The binder covers a patch of an HK97 gp10 family phage protein from Bacillota where helices, a short stretch of strand and a loop lie side by side. Tyrosines and aliphatic side chains share this surface with lysines and several acidic residues.

The target sequence is: MLKLSRLETDMEMIAKKAIYAGAKVVADAMKINLKGVLSDEATGELVEAMGITPIKLLGGQWTAKIGFDGYDANGVAYQLIARILESGTSTRKKKPFMRKTMNQVKKQVAEVMTQVIDEEMKKIFG

The starting binder is an antibody Fv: VH: QVQLVQSGAEVKKPGASVKVSCKASGYDFSLSRIHWVRQAPGQGLEWMGYIIIIPDTTKYNEKFRGKATMTSDTSASTAYMELSSLRSDDTAVYYCARRAKRKSTMDYWGQGTTVTVSS VL: DIVMTQSPSTLSASVGDRVTITCKASQDINNNLAWYQQKPGKAPKLLISDATSLQSGVPSRFSGSGSGTEFTLTISSLQPDDFATYFCQQTKNTPRTFGQGTKLEIK

The two are predicted to dock like this:
Amino acid sequence: MLKLSRLETDMEMIAKKAIYAGAKVVADAMKINLKGVLSDEATGELVEAMGITPIKLLGGQWTAKIGFDGYDANGVAYQLIARILESGTSTRKKKPFMRKTMNQVKKQVAEVMTQVIDEEMKKIFG
Amino acid sequence: QVQLVQSGAEVKKPGASVKVSCKASGYDFSLSRIHWVRQAPGQGLEWMGYIIIIPDTTKYNEKFRGKATMTSDTSASTAYMELSSLRSDDTAVYYCARRAKRKSTMDYWGQGTTVTVSS
Amino acid sequence: DIVMTQSPSTLSASVGDRVTITCKASQDINNNLAWYQQKPGKAPKLLISDATSLQSGVPSRFSGSGSGTEFTLTISSLQPDDFATYFCQQTKNTPRTFGQGTKLEIK
Repeated sequence: MLKLSRLETDMEMIAKKAIYAGAKVVADAMKINLKGVLSDEATGELVEAMGITPIKLLGGQWTAKIGFDGYDANGVAYQLIARILESGTSTRKKKPFMRKTMNQVKKQVAEVMTQVIDEEMKKIFG
Repeated sequence: QVQLVQSGAEVKKPGASVKVSCKASGYDFSLSRIHWVRQAPGQGLEWMGYIIIIPDTTKYNEKFRGKATMTSDTSASTAYMELSSLRSDDTAVYYCARRAKRKSTMDYWGQGTTVTVSS
Repeated sequence: DIVMTQSPSTLSASVGDRVTITCKASQDINNNLAWYQQKPGKAPKLLISDATSLQSGVPSRFSGSGSGTEFTLTISSLQPDDFATYFCQQTKNTPRTFGQGTKLEIK
């Protein structure tokens, strides 16, 4: 009973570490791609608003979301600004940096998450 | 409980470097940025910059660009600040502090690390 | 950089007094103002965020007011534990500048 309870706690911790490592790969790549679509020098605020939600168990899977937190000087949500860049408007061409990022890093994310899981399992069982 | 524990006091000679550590516990280290603040003897507080863990991003007070280098080790839940080419006027207490959730304020602080630069 | 100017630099007061500390910003910072308390040899402690929002665990005798460029920290009835140095900080822009501090001393 005690060993099973500790194993469940360890697996949650391992899942969190792996997901944060994967999220870091995505966020770092997204930062680079976002800089590639921004045309002026005021753009650093959007990059610095990027963040990750706390990890939650949703539908039997540990998940986290990467998004943009807060508001610019005019009270406009950074998340809305990011969606407008991604999807465009009737007067602006879309610049889909989020989709580009996910396509670019999909394999690396899986590799990093696997590596973290393997390393953390060694600390527990090795 | 949220806690930030910093490395111990350092005595250095001019021209040396020092690396101060700030180990976080009691929260998810990757979710909050870490600020660095200095306080020279008998002086006020001076904001040095912050590091965002995800994405890996630093913002420096221009006064400290080239003097301070902020890094982190996510696996160790630890932030670092390295001061290079130390001078006697770098003598100060150096604090790390966590950004308060959804705010720009600093709600939890480390105990401070005294760096003394003397010949 | 946004310059934060506190006044007075030093304030002498007795237990039970009402104390007011002023912080002025060199430009409009809306409500992006924090107050910190620091005792000798200790790290600063957050008292107030967003000019008026009291941090959890901070006694209700502390209050903050103001917006734009002029802000006030008030201690309604000074207690022995309140003798410390107080700092304001603007949180609108980087660098996140602090005021020079106000040392509150026993009269």

All structures and binding effects described here are predictions, and none has been measured. Binder residues carry H: or L: for the heavy or light chain, target residues have no prefix, and numbering runs sequentially along each chain. The starting design, which has no reliably predicted binding mode, is the first running best.

In the model, H:Ser30 to Glu makes the binder stickier toward the target. The Fv now takes up a defined position, with this CDR-H1 glutamate lying against Tyr20. Its methylene groups probably reach an aromatic surface that serine is too short to cover. This mutant becomes the running best.

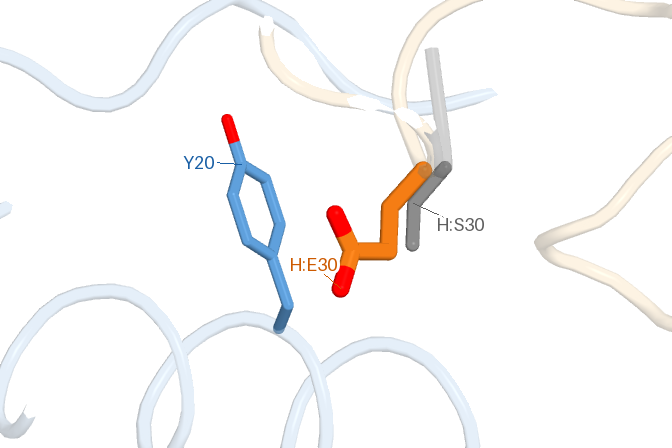
H:Ser30 to Glu beside Tyr20, with the old side chain in gray, the new one in orange and the target in blue. Only one of the repeated predictions is pictured each time, with dashes for its possible hydrogen bonds; the text goes by what most predictions agree on, which may be fewer bonds.

Compared with the running best, the binder carrying H:Arg102 to Lys shows essentially no change in predicted affinity. The CDR-H3 arginine only grazes Pro54 and Asp69, and the lysine makes no lasting contact, so there appears to be little to lose. Arginine stays.

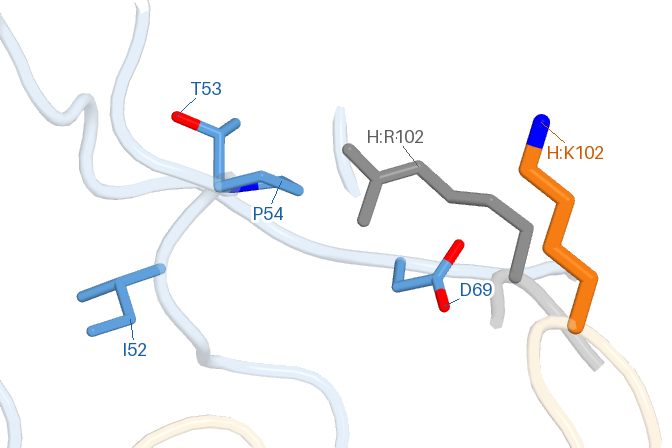
H:Arg102 to Lys, with Ile52, Thr53, Pro54 and Asp69.

For H:Ile53 to Tyr, H:Ile54 to Ser and H:Lys59 to Ala together, the computation gives much weaker binding. In CDR-H2 of the running best, the H:Ile53 backbone hydrogen-bonds to Lys24, H:Ile54 rests against Tyr20, Lys24 and Ile52, and H:Lys59 just brushes Glu48. The mutant cannot be placed reliably and is dropped. Losing the hydrophobic bulk of H:Ile54 is a plausible cause, but the three effects cannot be separated.

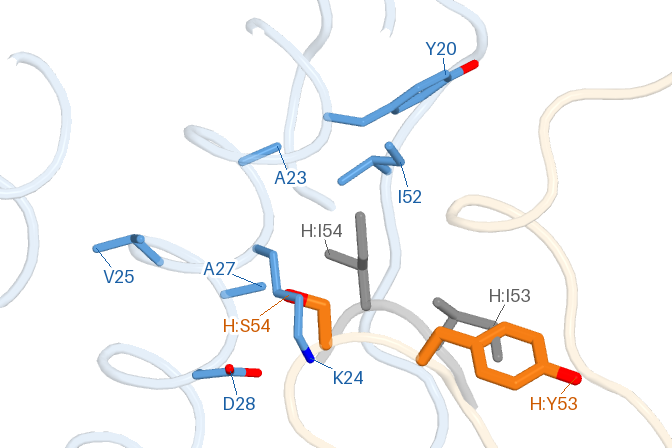
H:Ile53 to Tyr and H:Ile54 to Ser, overlaid on the earlier pose near Tyr20, Lys24 and Ile52.

Given H:Glu30 to Gly, the binder is expected to bind far worse. Glycine removes the side chain that lies on Tyr20, and the complex is again poorly defined, as it is with serine. This supports the idea that the position needs reach, and glutamate is kept.

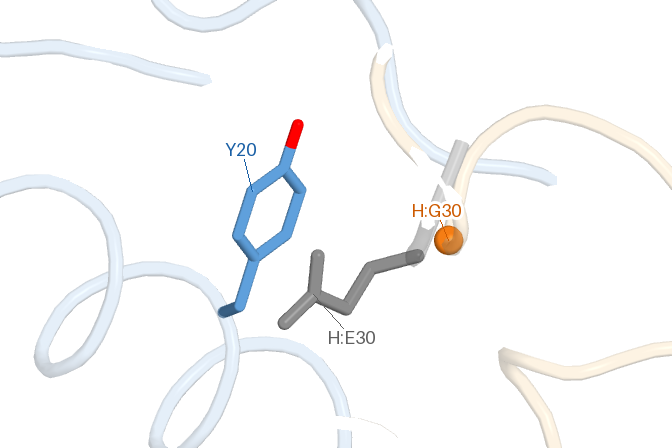
H:Glu30 to Gly next to Tyr20.

Against the target, the H:Asp56 to Asn mutant is predicted to perform on par with the running best. Both residues hydrogen-bond to Asp28 and Lys31 through their backbone, so the negative charge at this CDR-H2 position seems dispensable. The substitution is not carried forward.

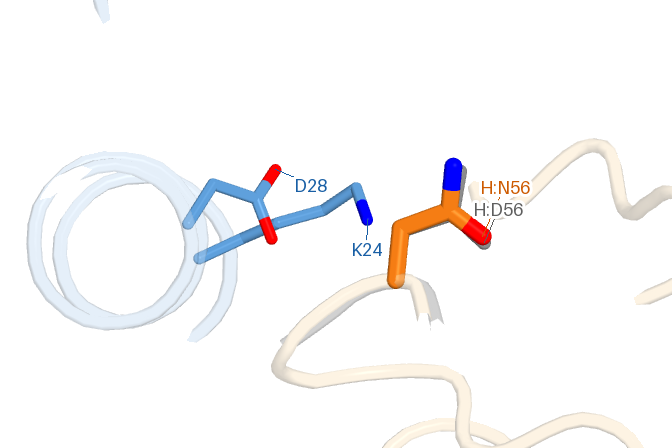
H:Asp56 to Asn, with Lys24 and Asp28.

Modelled binding strength for the mutant combining H:Pro55 to Arg, H:Asp56 to Asn and H:Lys59 to Tyr is far lower than for the running best. H:Pro55 normally nestles against Ala27, Lys31 and Met50, next to the backbone bonds of H:Asp56, while H:Lys59 hardly reaches Glu48. No convincing complex remains. Since the asparagine is tolerated alone, suspicion falls on the other two changes, especially a long, charged arginine in the proline's compact site.

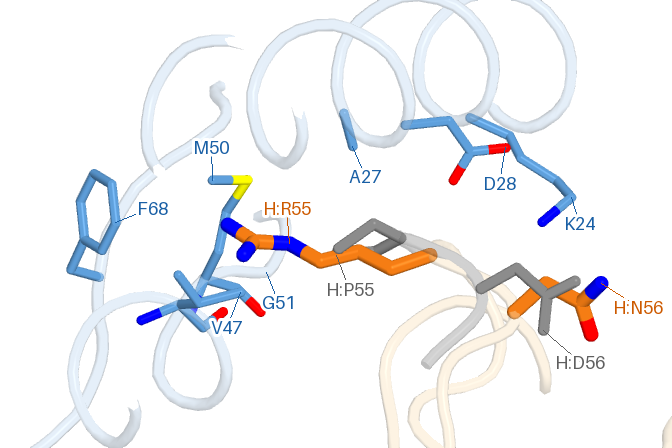
H:Pro55 to Arg and H:Asp56 to Asn, overlaid on the earlier pose near Ala27, Asp28, Val47 and Met50.

H:Thr57 to Trp renders the modelled binder much less sticky toward the target. Threonine hydrogen-bonds to Lys31, whereas with tryptophan the Fv finds no clear seat. The indole probably both gives up that bond and crowds CDR-H2 against the helix. The running best stands.

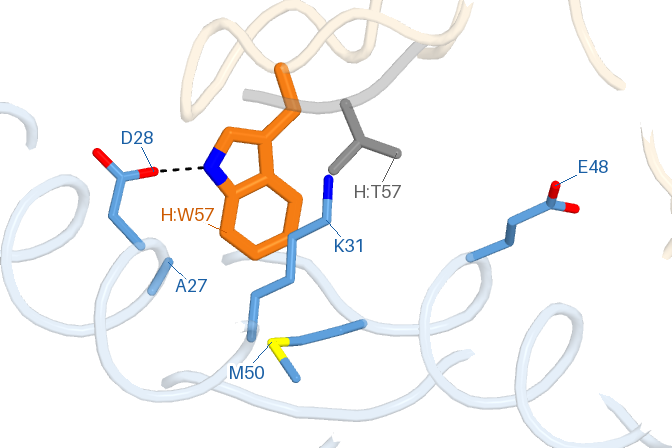
H:Thr57 to Trp among Asp28, Lys31, Glu48 and Met50.

Relative to the running best, the binder carrying H:Pro55 to Gly shows a large loss of predicted affinity. The ring that meets Ala27, Lys31 and Met50 is gone, and the binding mode becomes uncertain. Glycine is too small to clash, so proline evidently contributes something of its own, likely nonpolar contact, a restrained loop backbone, or both.

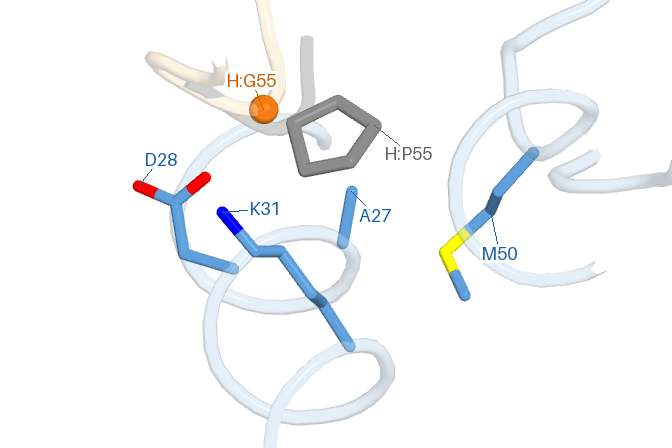
H:Pro55 to Gly, overlaid on the earlier pose with Ala27, Asp28, Lys31 and Met50.

The computed result for H:Tyr50 to Gly, H:Ile53 to Asp and H:Arg102 to Met is much weaker binding. Beforehand, H:Tyr50 hydrogen-bonds to Glu48, the H:Ile53 backbone bonds to Lys24, and H:Arg102 skims Pro54 and Asp69. Afterwards there is no trustworthy interface to inspect. Removing an aromatic ring and making the binder more negative near acidic target residues could both hurt, and none of the changes is kept.

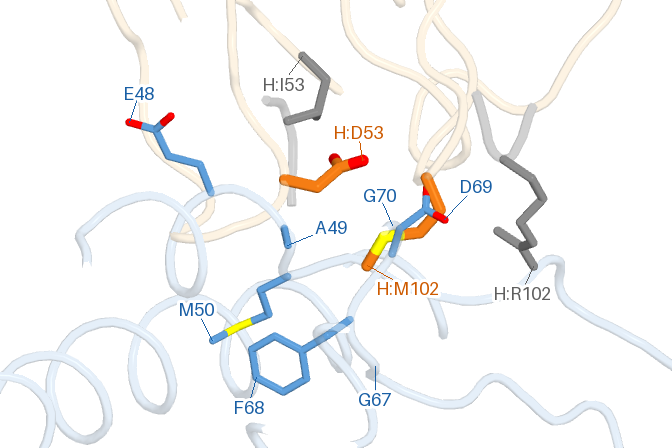
H:Arg102 to Met and H:Ile53 to Asp, overlaid on the earlier pose with Glu48, Met50, Phe68 and Asp69.

If the binder is given H:Asp56 to Gly, it is predicted to bind much worse. The aspartate's bonds to Asp28 and Lys31 use backbone atoms that glycine also has, yet the mutant has no settled position, so contacts alone do not explain the result. Because asparagine is tolerated, I suspect that glycine loosens the turn presenting those atoms.

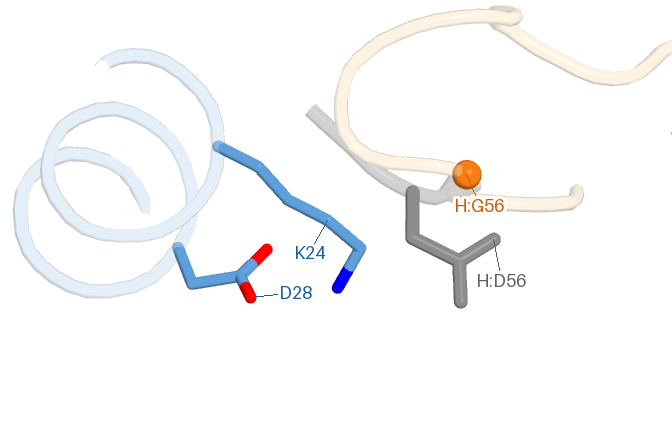
H:Asp56 to Gly near Lys24 and Asp28.

In the prediction, the H:Ser104 to Arg mutant performs far better against the target than the running best. This CDR-H3 serine has no stable partner, whereas arginine reaches out to hydrogen-bond with Tyr78. Elsewhere, the H:Arg102 backbone gains a bond to Asp69, H:Asp28 comes to rest on Lys16, and H:Tyr50 trades its hydrogen bond with Glu48 for packing. A long, positive side chain plausibly suits this acidic part of the target. H:Arg104 joins H:Glu30 in the new running best.

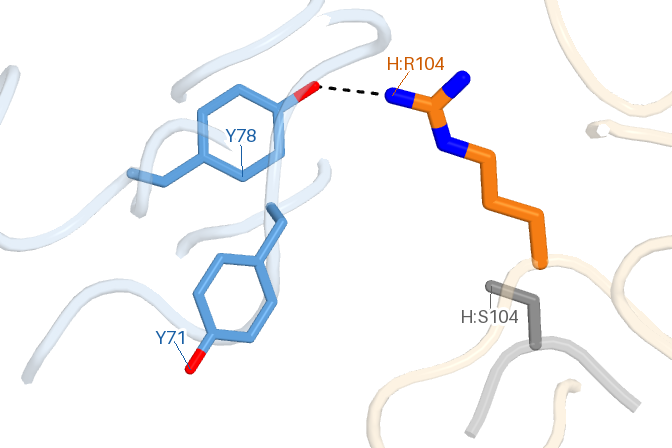
H:Ser104 to Arg, with Tyr71 and Tyr78.

With H:Tyr50 to Asn, H:Pro55 to Gln and H:Lys101 to Asn, computed binding strength is much lower than for the running best. The tyrosine lies against Glu48 and the proline against Ala27, Lys31 and Met50, while the lysine only glances off Pro54 and Asp69. The mutant gives no dependable complex and is set aside. Loss of the proline may be enough, judging from the glycine result, though the other changes could contribute.

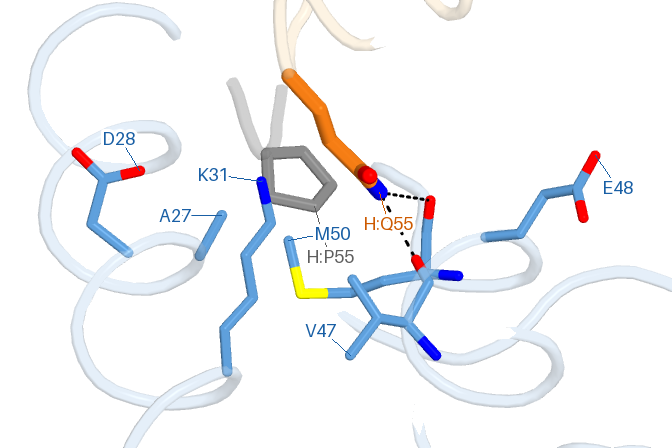
H:Pro55 to Gln among Ala27, Lys31, Val47 and Met50.

Together, H:Leu31 to Phe, H:Arg33 to Gln and H:Pro55 to Leu leave the binder far less sticky in the model. H:Leu31 ordinarily touches Tyr20, Ile52 and Pro54, H:Arg33 hydrogen-bonds to the backbone of Glu48 and Met50, and H:Pro55 sits between helix and strand. The mutant's placement is unresolved. Glutamine may fall short of that backbone, and the larger hydrophobic residues may fit poorly, but no single cause is isolated.

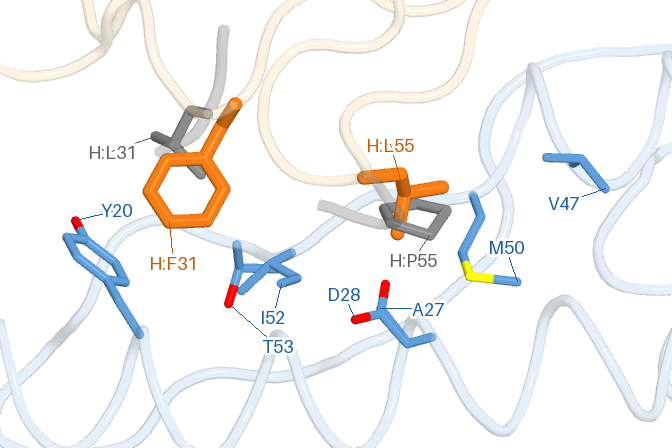
H:Pro55 to Leu and H:Leu31 to Phe, with Tyr20, Ala27, Met50 and Ile52.

Compared with the running best, the binder carrying H:Glu30 to Met, H:Leu31 to Val and H:Thr57 to Asp shows a gain in predicted affinity. Methionine keeps the contact with Tyr20, consistent with reach mattering more than charge there. Valine also stays on Tyr20 but lets go of Ile52 and Pro54. Aspartate turns the hydrogen bond to Lys31 into a salt bridge and still touches Val47.

Nearby, the H:Ile53 backbone regains its bond to Lys24, H:Ile54 meets Ala23 and H:Pro55 meets Asp28, while H:Asp28 loses its packing and salt bridge with Lys16. The new charge pair and a more nonpolar partner for Tyr20 are both reasonable explanations, but the credit belongs to the set. All three substitutions enter the running best.

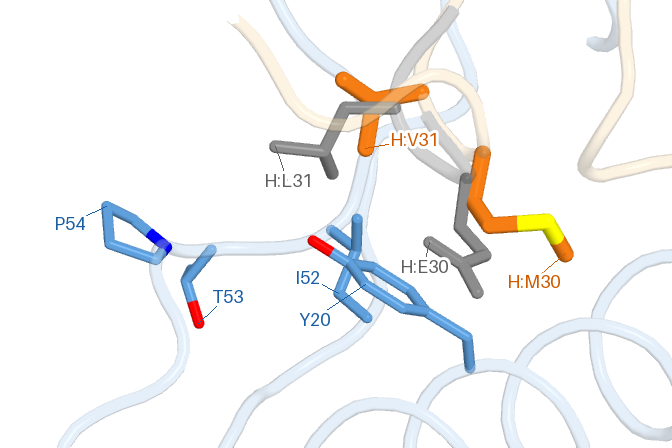
H:Leu31 to Val and H:Glu30 to Met, with Tyr20, Ile52, Thr53 and Pro54.

For L:Arg96 to His, the computation gives weaker binding. The CDR-L3 arginine forms a salt bridge with Glu48, which the shorter, mostly neutral histidine scarcely reaches. H:Arg33 picks up a hydrogen bond to the Ala49 backbone, apparently too little to compensate, and L:Arg96 is retained.

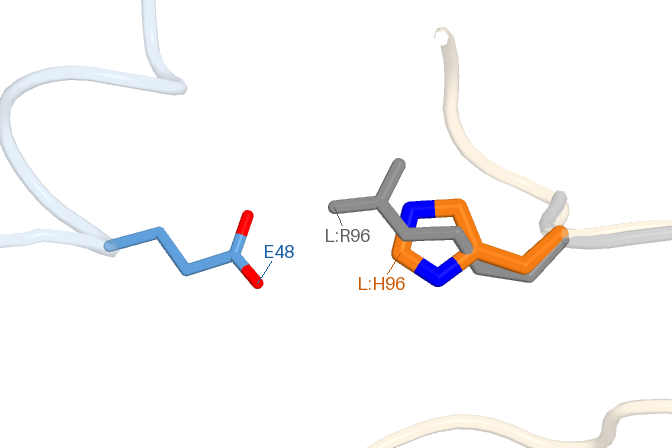
L:Arg96 to His beside Glu48.

Given H:Pro55 to Tyr, H:Arg104 to Val and L:Asn32 to Met, the binder is expected to bind far worse. In the running best, the proline fits against Ala27, Asp28, Val47 and Met50. H:Arg104 pairs with Glu45, lies along Asp72 and Ala73 and bonds to Tyr78, while L:Asn32 in CDR-L1 touches Ala73 and hydrogen-bonds to its backbone. The mutant has no credible docking geometry, perhaps because it disturbs the hold on both helix and loop, and it is discarded.

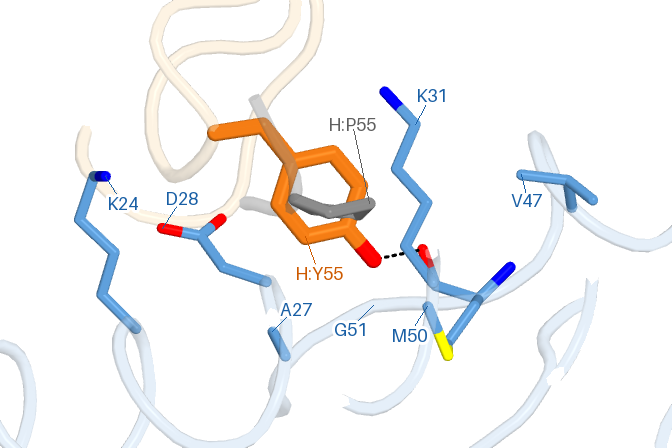
H:Pro55 to Tyr among Ala27, Asp28, Val47 and Met50.

Predicted binding strength for the H:Pro55 to Asp mutant is far below that of the running best. The proline's fit against Ala27, Asp28, Val47 and Met50 gives way to an ill-defined complex. A carboxylate is probably costly to bury among nonpolar side chains and beside another aspartate, and the loop also loses the restraint of the ring. Proline stays.

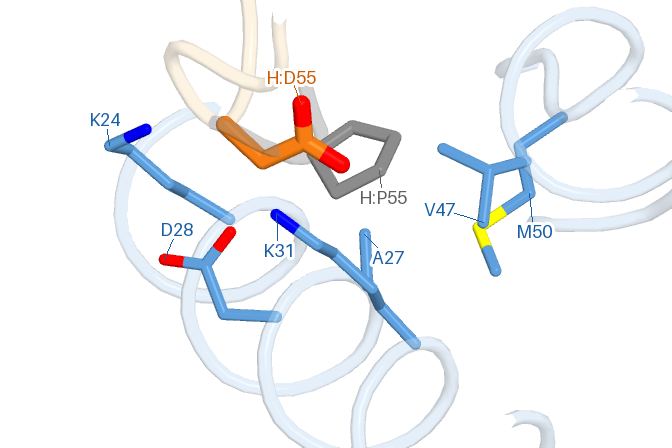
H:Pro55 to Asp, overlaid on the earlier pose with Ala27, Asp28, Val47 and Met50.

The best design overall carries H:Ser30 to Met, H:Leu31 to Val, H:Thr57 to Asp and H:Ser104 to Arg. It has a confidently modelled interface and is predicted to bind far better than the start.

Its sequence is: VH: QVQLVQSGAEVKKPGASVKVSCKASGYDFMVSRIHWVRQAPGQGLEWMGYIIIIPDDTKYNEKFRGKATMTSDTSASTAYMELSSLRSDDTAVYYCARRAKRKRTMDYWGQGTTVTVSS VL: DIVMTQSPSTLSASVGDRVTITCKASQDINNNLAWYQQKPGKAPKLLISDATSLQSGVPSRFSGSGSGTEFTLTISSLQPDDFATYFCQQTKNTPRTFGQGTKLEIK

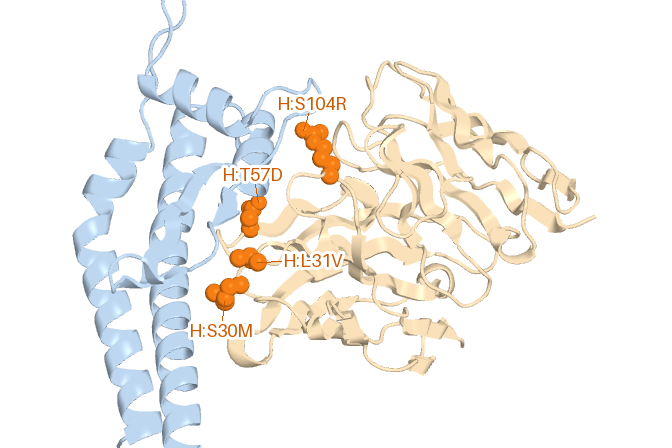
The final complex, with the target in pale blue, the binder in pale orange and the side chains that differ from the start as orange spheres.

Along the helix running from Tyr20 to Lys31, the predictions favor close packing and a well-shaped CDR-H2. Tyr20 calls for a side chain with reach at H:30, such as methionine or glutamate, flanked by aliphatic residues at H:31 and H:54. Proline is preferred at H:55, where glycine and aspartate each fare badly alone, as does every combination that replaces it. H:56 accepts aspartate or asparagine, and H:57 suits a small polar partner for Lys31, although aspartate is tested only alongside other changes.

On the acidic side, the predictions favor arginines: H:Arg104 for Glu45 and Tyr78, and L:Arg96 for Glu48, each supported by a single substitution. The final model also sets H:Arg99 against Glu48, H:Arg33 against the backbone of Glu48 and Met50, and L:Asn30 and L:Asn32 against the Ala73 backbone, though their separate contributions are untested. H:Arg102 ends up paired with Asp69, but lysine does as well in an earlier background. The changes to avoid are glycine at H:30, H:55 or H:56, a bulky ring at H:57, and shorter, uncharged residues in place of H:Arg104 or L:Arg96.